The target is the chemotaxis protein CheW from an unclassified Armatimonadota bacterium.

Target sequence: MTEVATTTDELQLVVFRLADEEFAVEVGQVQEIVEMLAITRLPRAPHFIKGIINLRGKILPVIDLRERLGLPEQCTEAQRIVITRLEDQSVGMIVDAVTEVLRIPQATIEPPPQMVSDVSGAYLRGIGRLDGRLLILMDLTKVLSTEDAEALVAQPGGSESSNNDGG

Starting minibinder sequence: GPEVFFKDEEDAEKYAELAERLMREVEKIKTWKDLDKLKEEALKEIEKNDPDLDPEDVNVLISPLDDKEDENGNIKGEMLIGILRR

This is the structural model for those sequences.
Amino acid sequence: MTEVATTTDELQLVVFRLADEEFAVEVGQVQEIVEMLAITRLPRAPHFIKGIINLRGKILPVIDLRERLGLPEQCTEAQRIVITRLEDQSVGMIVDAVTEVLRIPQATIEPPPQMVSDVSGAYLRGIGRLDGRLLILMDLTKVLSTEDAEALVAQPGGSESSNNDGG
Amino acid sequence: GPEVFFKDEEDAEKYAELAERLMREVEKIKTWKDLDKLKEEALKEIEKNDPDLDPEDVNVLISPLDDKEDENGNIKGEMLIGILRR
Repeated sequence: MTEVATTTDELQLVVFRLADEEFAVEVGQVQEIVEMLAITRLPRAPHFIKGIINLRGKILPVIDLRERLGLPEQCTEAQRIVITRLEDQSVGMIVDAVTEVLRIPQATIEPPPQMVSDVSGAYLRGIGRLDGRLLILMDLTKVLSTEDAEALVAQPGGSESSNNDGG
Repeated sequence: GPEVFFKDEEDAEKYAELAERLMREVEKIKTWKDLDKLKEEALKEIEKNDPDLDPEDVNVLISPLDDKEDENGNIKGEMLIGILRR
């Protein structure tokens, strides 16, 4: 008989891959996971900003999370877009795969070492060891600074370059 | 079958019937379009059954895990299901 644990000491995690590393985020930070969609590129955007996508009529910005974190380039066919909510906007984050969902005790997650925390910034929540694996728990809402998020919103997708007055 | 994720035990009790139906319905899903439709139907049911709920405070997450598709491009594999309030 399997019982569902509902204590506050348990984390519910979506596991995803960037390059050769496994990352995790709390399920509550994930709005949607969708297949790769056609990305409209935006000139002059920062390197990690891939562009915008049209998700069922809704235009939203997309970043390559591997590039944002400075991870090595890797060819993969399993890419997905993880949609998270940043304040009042949805932002897509490209990951190399979404592989697993876990319920684990919070005690499984250790705080990051000080040296790692100084380099990784605020988005690194902790590190978990699970079945011979190392999971990097992150907070997707802290991957982008407020300035970076404003830059994504300011991309030209909201300002048309066509002449509306006489084309 | 797939496991359904909730914010807390209160939500697990509140949405139990919907969760059981979603577990059955995802077995029939073949395409991303069908999956999108199922998500929309589930959200509408939640809004109908709880008119005081702000629809932006609830999310229905349904997604295949693994990157497998069959020969016809149909979704195969384990499904993540969540009914998640902010």

All structures and binding changes here are computational predictions, not laboratory measurements.

## Design 1

Problem: What do E3L, in the binder's first strand, and R86F, at its C-terminus, do together?

Solution: They are predicted to be severely damaging, leaving no reliable binding arrangement. Binder E3 forms a salt bridge with target R103, which leucine cannot do. Replacing R86 removes a positive charge near target R85, seemingly a benefit, but the two effects cannot be separated.

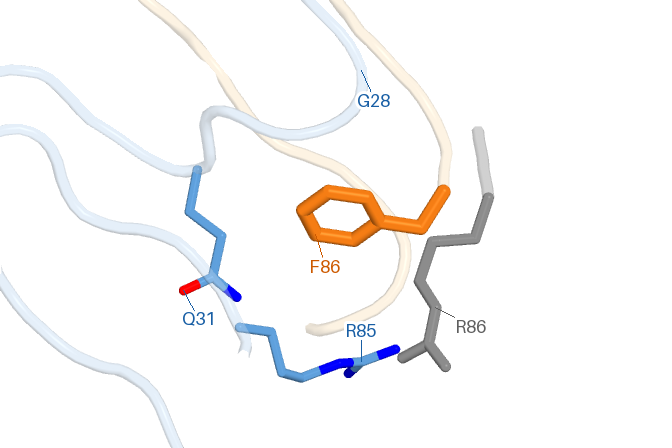
R86F beside target G28, Q31 and R85, with the old side chain gray, the new one orange and target residues blue. In every panel, a dashed line is a polar contact in that particular model; only those that persist from model to model count as bonds in the text.

## Design 2

Problem: How does S63N, in the binder's second strand, affect the complex?

Solution: It is predicted to destabilize it. Serine nestles against target I33, whereas asparagine only grazes E32 and I33. Binder W32 also loses target V34, D36 its salt bridge to target R56, and D66 its backbone hydrogen bond to target V98. The larger side chain may disturb how the strand sits.

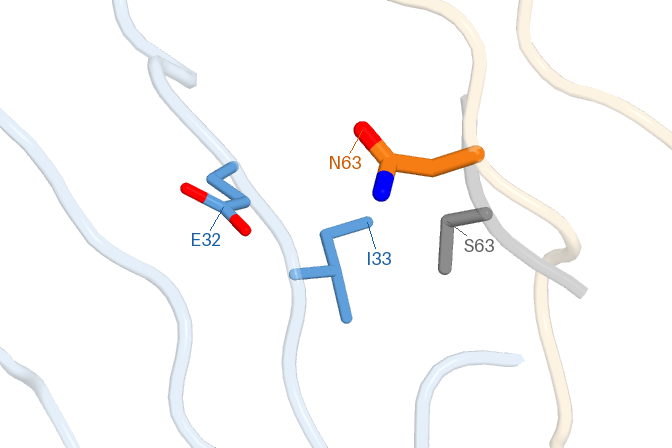
S63N with target E32 and I33.

## Design 3

Problem: What happens with K68P, in the loop after that strand?

Solution: The calculation favors it, and K68P joins the running best. Lysine has no consistent contact, while proline rests against target R80. Stiffening the loop and removing a positive charge near that arginine may both help, even though binder E69 now approaches the like-charged target E35.

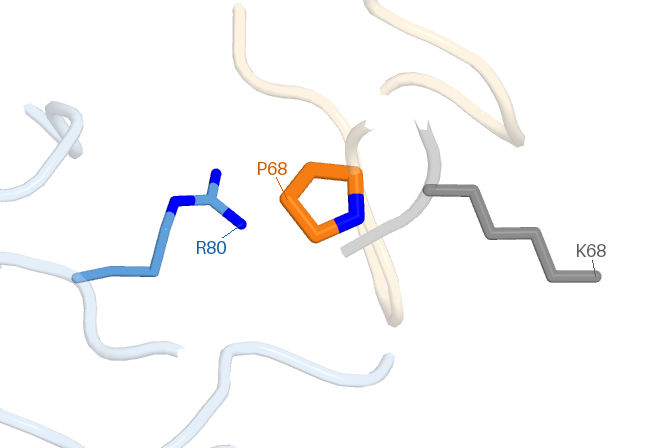
K68P with target R80.

## Design 4

Problem: How does the binder fare with S63M?

Solution: Methionine is strongly disfavored by the calculation. In the running best, S63 touches target I33 and hydrogen-bonds to target R80. Methionine lacks the hydroxyl and needs much more room, which may be why the binder finds no convincing placement.

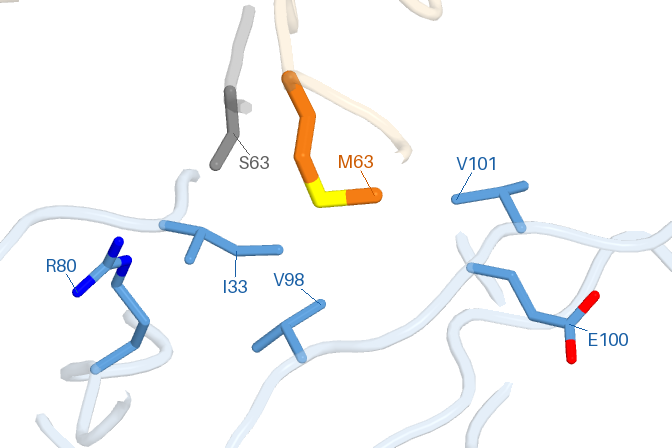
S63M among target I33, R80, V98, E100 and V101.

## Design 5

Problem: What comes of pairing E3Q with L80K, in the binder's third strand?

Solution: The pair is predicted to destabilize the complex greatly, and the binding geometry becomes uncertain. Glutamine lacks the charge for E3's salt bridge to target R103, while lysine brings a charge where L80 meets the hydrophobic target V101. Either could be responsible.

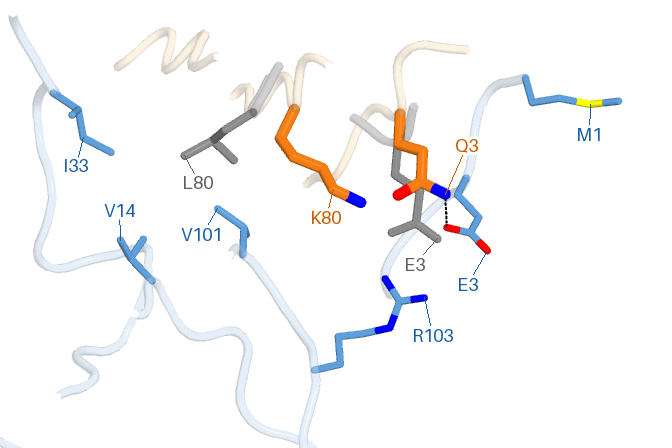
L80K and E3Q, with target residues including V14, I33, V101 and R103.

## Design 6

Problem: What is the effect of K39R, in the binder's second helix, plus the loop substitution E56D?

Solution: The combination is predicted to be advantageous, and both are carried forward. R39 keeps lysine's salt bridge to target E32 and also lies against that residue, perhaps helped by its broad, flat tip. It remains near the positive target R56, and binder W32 loses a hydrogen bond to target E35. Binder position 56 has no stable contact as either acid, so R39 is the likelier contributor, though it is not tested alone.

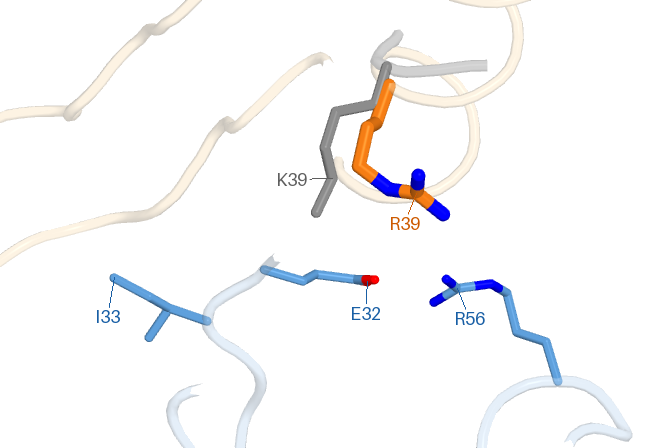
K39R with target E32, I33 and R56.

## Design 7

Problem: Does K76I, in a binder loop, change predicted binding?

Solution: Yes, the calculation disfavors it. Neither lysine nor isoleucine engages the target consistently, so the contacts offer no explanation.

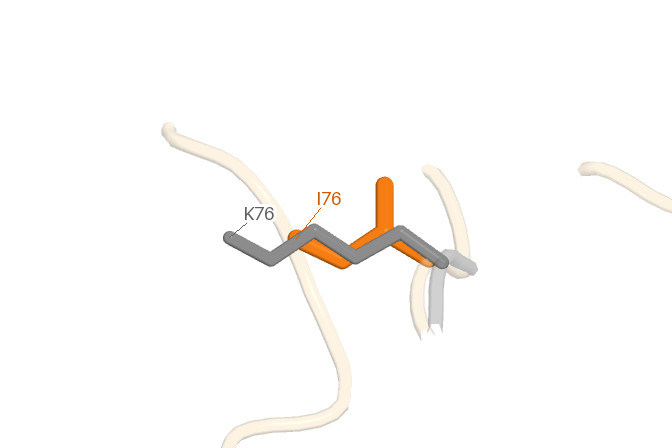
K76I, with no target residue near enough to draw.

## Design 8

Problem: What does S63M do now that the running best includes R39 and D56?

Solution: It is again predicted to be highly damaging. Serine's fit against target I33 gives way to a complex that cannot be modelled with confidence. Here S63 shows no hydrogen bond to target R80 beforehand, so bulk seems a better explanation than losing that bond.

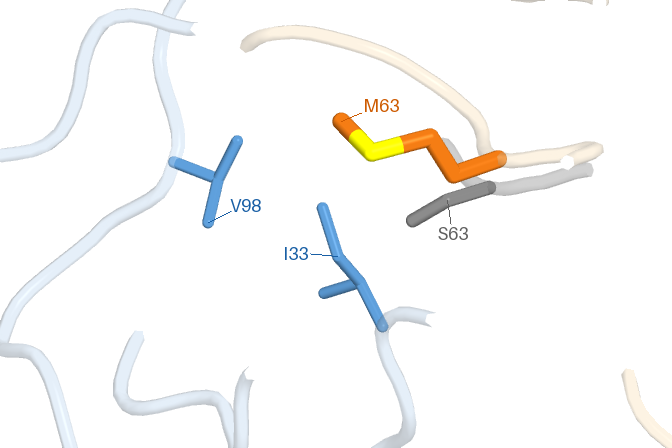
S63M with target I33 and V98.

## Design 9

Problem: How do F6H, just past the binder's first strand, and L61F, in its second, turn out?

Solution: Together they are heavily disfavored by the calculation, with no dependable docking. Binder F6 hydrogen-bonds to target Q12 through the backbone, which histidine could in principle preserve. L61 fits against target V30, E32 and I33, where a rigid ring may be too big, but F6H could share the blame.

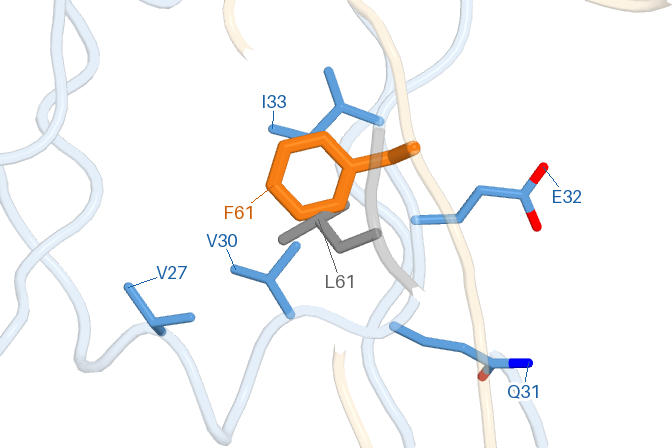
L61F among target V27, V30, Q31, E32 and I33.

## Design 10

Problem: What follows from E3I combined with N59S, in the binder's second strand?

Solution: They are predicted to destabilize the complex sharply, leaving the binder's position unresolved. Isoleucine cannot keep E3's salt bridge to target R103, and serine may be too short for N59's hydrogen bonds to the backbone of target V30 and Q31. This design does not reveal which matters more.

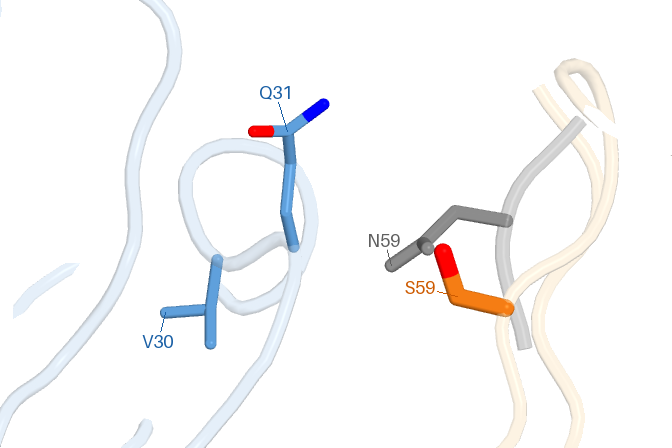
N59S with target V30 and Q31.

## Design 11

Problem: What does the aromatic substitution S63Y do?

Solution: Tyrosine is predicted to be very damaging. It has a hydroxyl, like the serine lying against target I33, yet no trustworthy complex emerges. Asparagine, methionine and tyrosine differ in chemistry but are all larger than serine, suggesting that space here is tight.

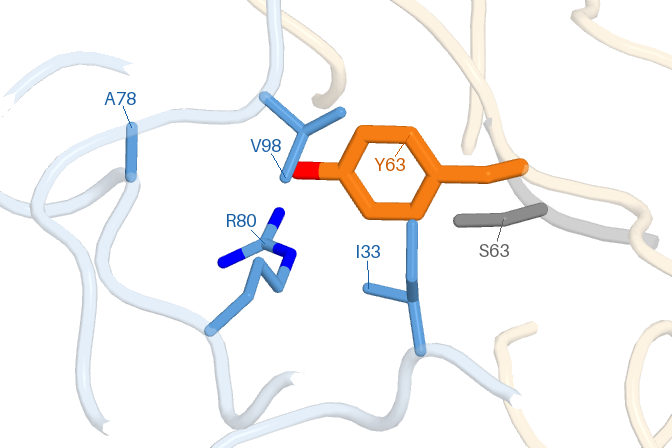
S63Y among target I33, A78, R80 and V98.

## Design 12

Problem: How does the binder's third strand respond to L80M and L84E?

Solution: The calculation disfavors this design. M80 keeps leucine's contact with target V101 and adds V14. However, E84 gives up leucine's packing on target V27 and merely brushes G28, while binder P68 loses target R80. A carboxylate is probably a poor partner for valine's hydrophobic side chain.

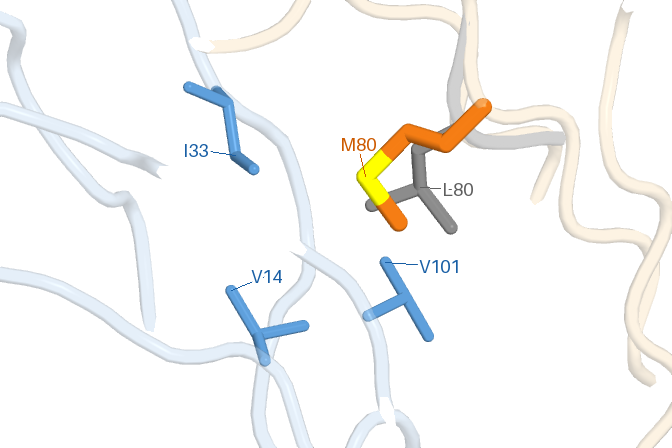
L80M with target V14, I33 and V101.

## Design 13

Problem: What if L80M is paired with L61V instead?

Solution: The pair is predicted to be tolerated, with essentially no change, and is not kept. The smaller V61 holds target V30 and I33 but loses E32, while M80 extends from target V101 to V14 and V27. Binder N59 loses its hydrogen bond to target Q31's backbone. Gains and losses may cancel, but the result points to L84E as the likelier problem in design 12.

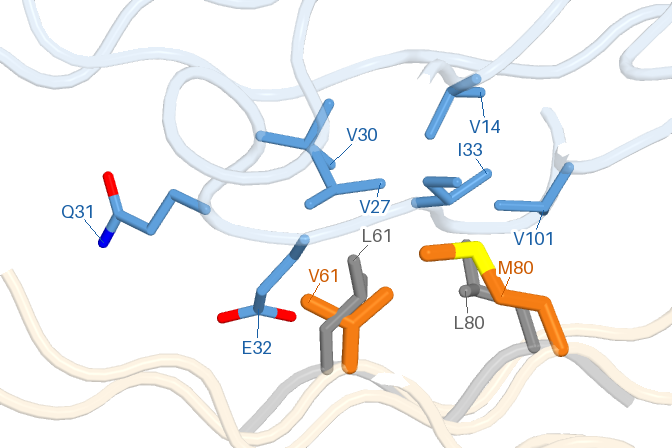
L61V and L80M with target V14, V27, V30, Q31, E32, I33 and V101.

## Design 14

Problem: What do the second-strand substitutions N59S and L61I do together?

Solution: They are predicted to stabilize the complex, and both enter the running best. S59 still touches target Q31, without asparagine's hydrogen bonds to the backbone. I61 keeps target V30 and I33 and trades E32 for Q31; its branched shape generally suits strands.

Elsewhere, binder F5 gains target V27 but loses Q12 and R103, E40 reaches target R56, and L65 adds target V98. Binder E3's salt bridge disappears, so it seems dispensable here. The benefit may come from this wider resettling, and neither substitution can take sole credit.

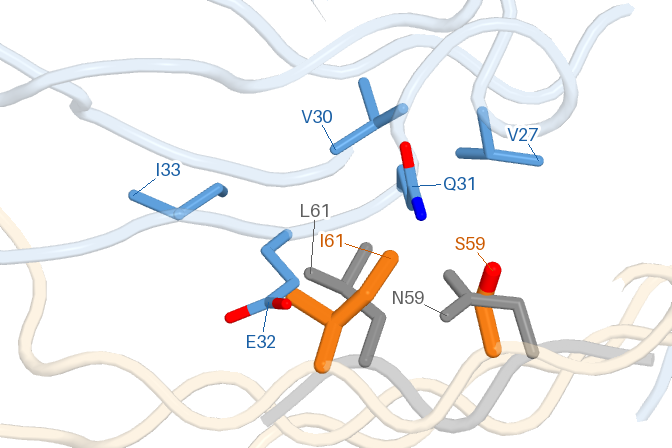
L61I and N59S with target V27, V30, Q31, E32 and I33.

## Design 15

Problem: What is the result of F5H, in the binder's first strand?

Solution: It is predicted to be damaging. Phenylalanine covers target V27 and V101, whereas histidine keeps V101, loses V27 and hydrogen-bonds to target Q12. Binder W32 and D56 pick up target R80 and R85, respectively, but these additions apparently do not repay the lost hydrophobic packing.

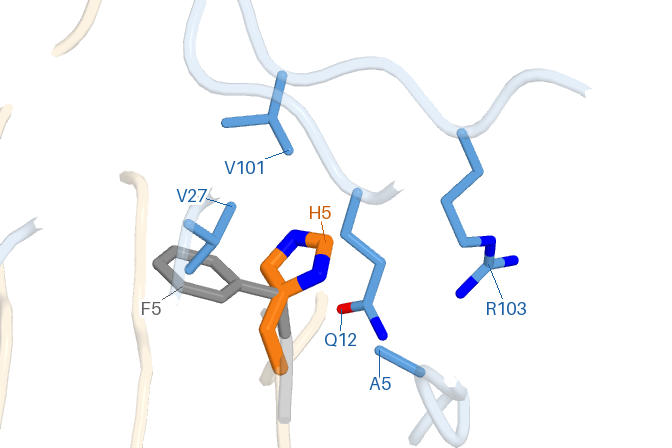
F5H with target A5, Q12, V27, V101 and R103.

## The overall best

Design 14 comes out on top, carrying K39R, E56D, N59S, L61I and K68P. Its interface is confidently modelled, and the calculation strongly favors it over the start.

Final sequence: GPEVFFKDEEDAEKYAELAERLMREVEKIKTWKDLDKLREEALKEIEKNDPDLDPDDVSVIISPLDDPEDENGNIKGEMLIGILRR

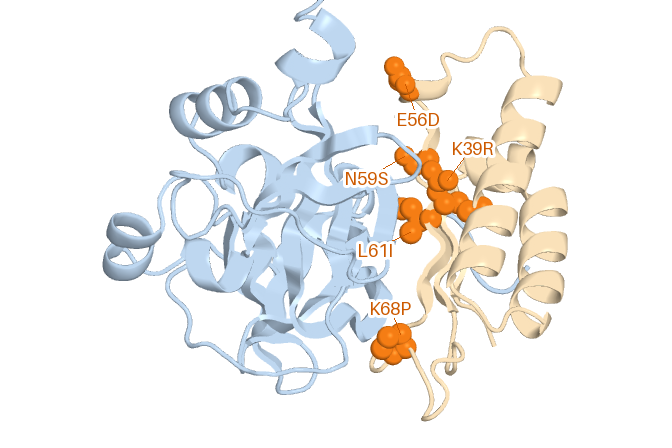
The final complex, with the target pale blue, the binder pale orange and side chains that differ from the start as orange spheres.

## What CheW wants from a binder

The predictions favor hydrophobic side chains over target V27, V30, I33 and V101, supplied by binder F5, I61, L80 and L84. Methionine appears acceptable at 80, and isoleucine or valine at 61, each tested only in pairs. Designs with polar or charged replacements at 5, 80 or 84 are disfavored.

Binder position 63 is best kept small, with serine against target I33 and hydrogen-bonded to target R80. Beyond it, binder P64 and D66 make backbone hydrogen bonds to target R80, and D66 also to V98. Binder L65 covers target V98, T99 and E100, and proline is favored at 68, against target A78 and R80.

The binder's second helix supplies complementary charges: R39 for target E32, and D36 and E40 for target R56. Binder W32 rests on target E35, S59 touches target Q31, and F6 keeps a backbone hydrogen bond to target Q12.

The predictions argue most clearly against bulk at binder position 63. They also suggest caution with an aromatic ring at 61 or replacing E3, though neither is tested alone, and they favor keeping K76 over isoleucine for reasons the contacts do not show.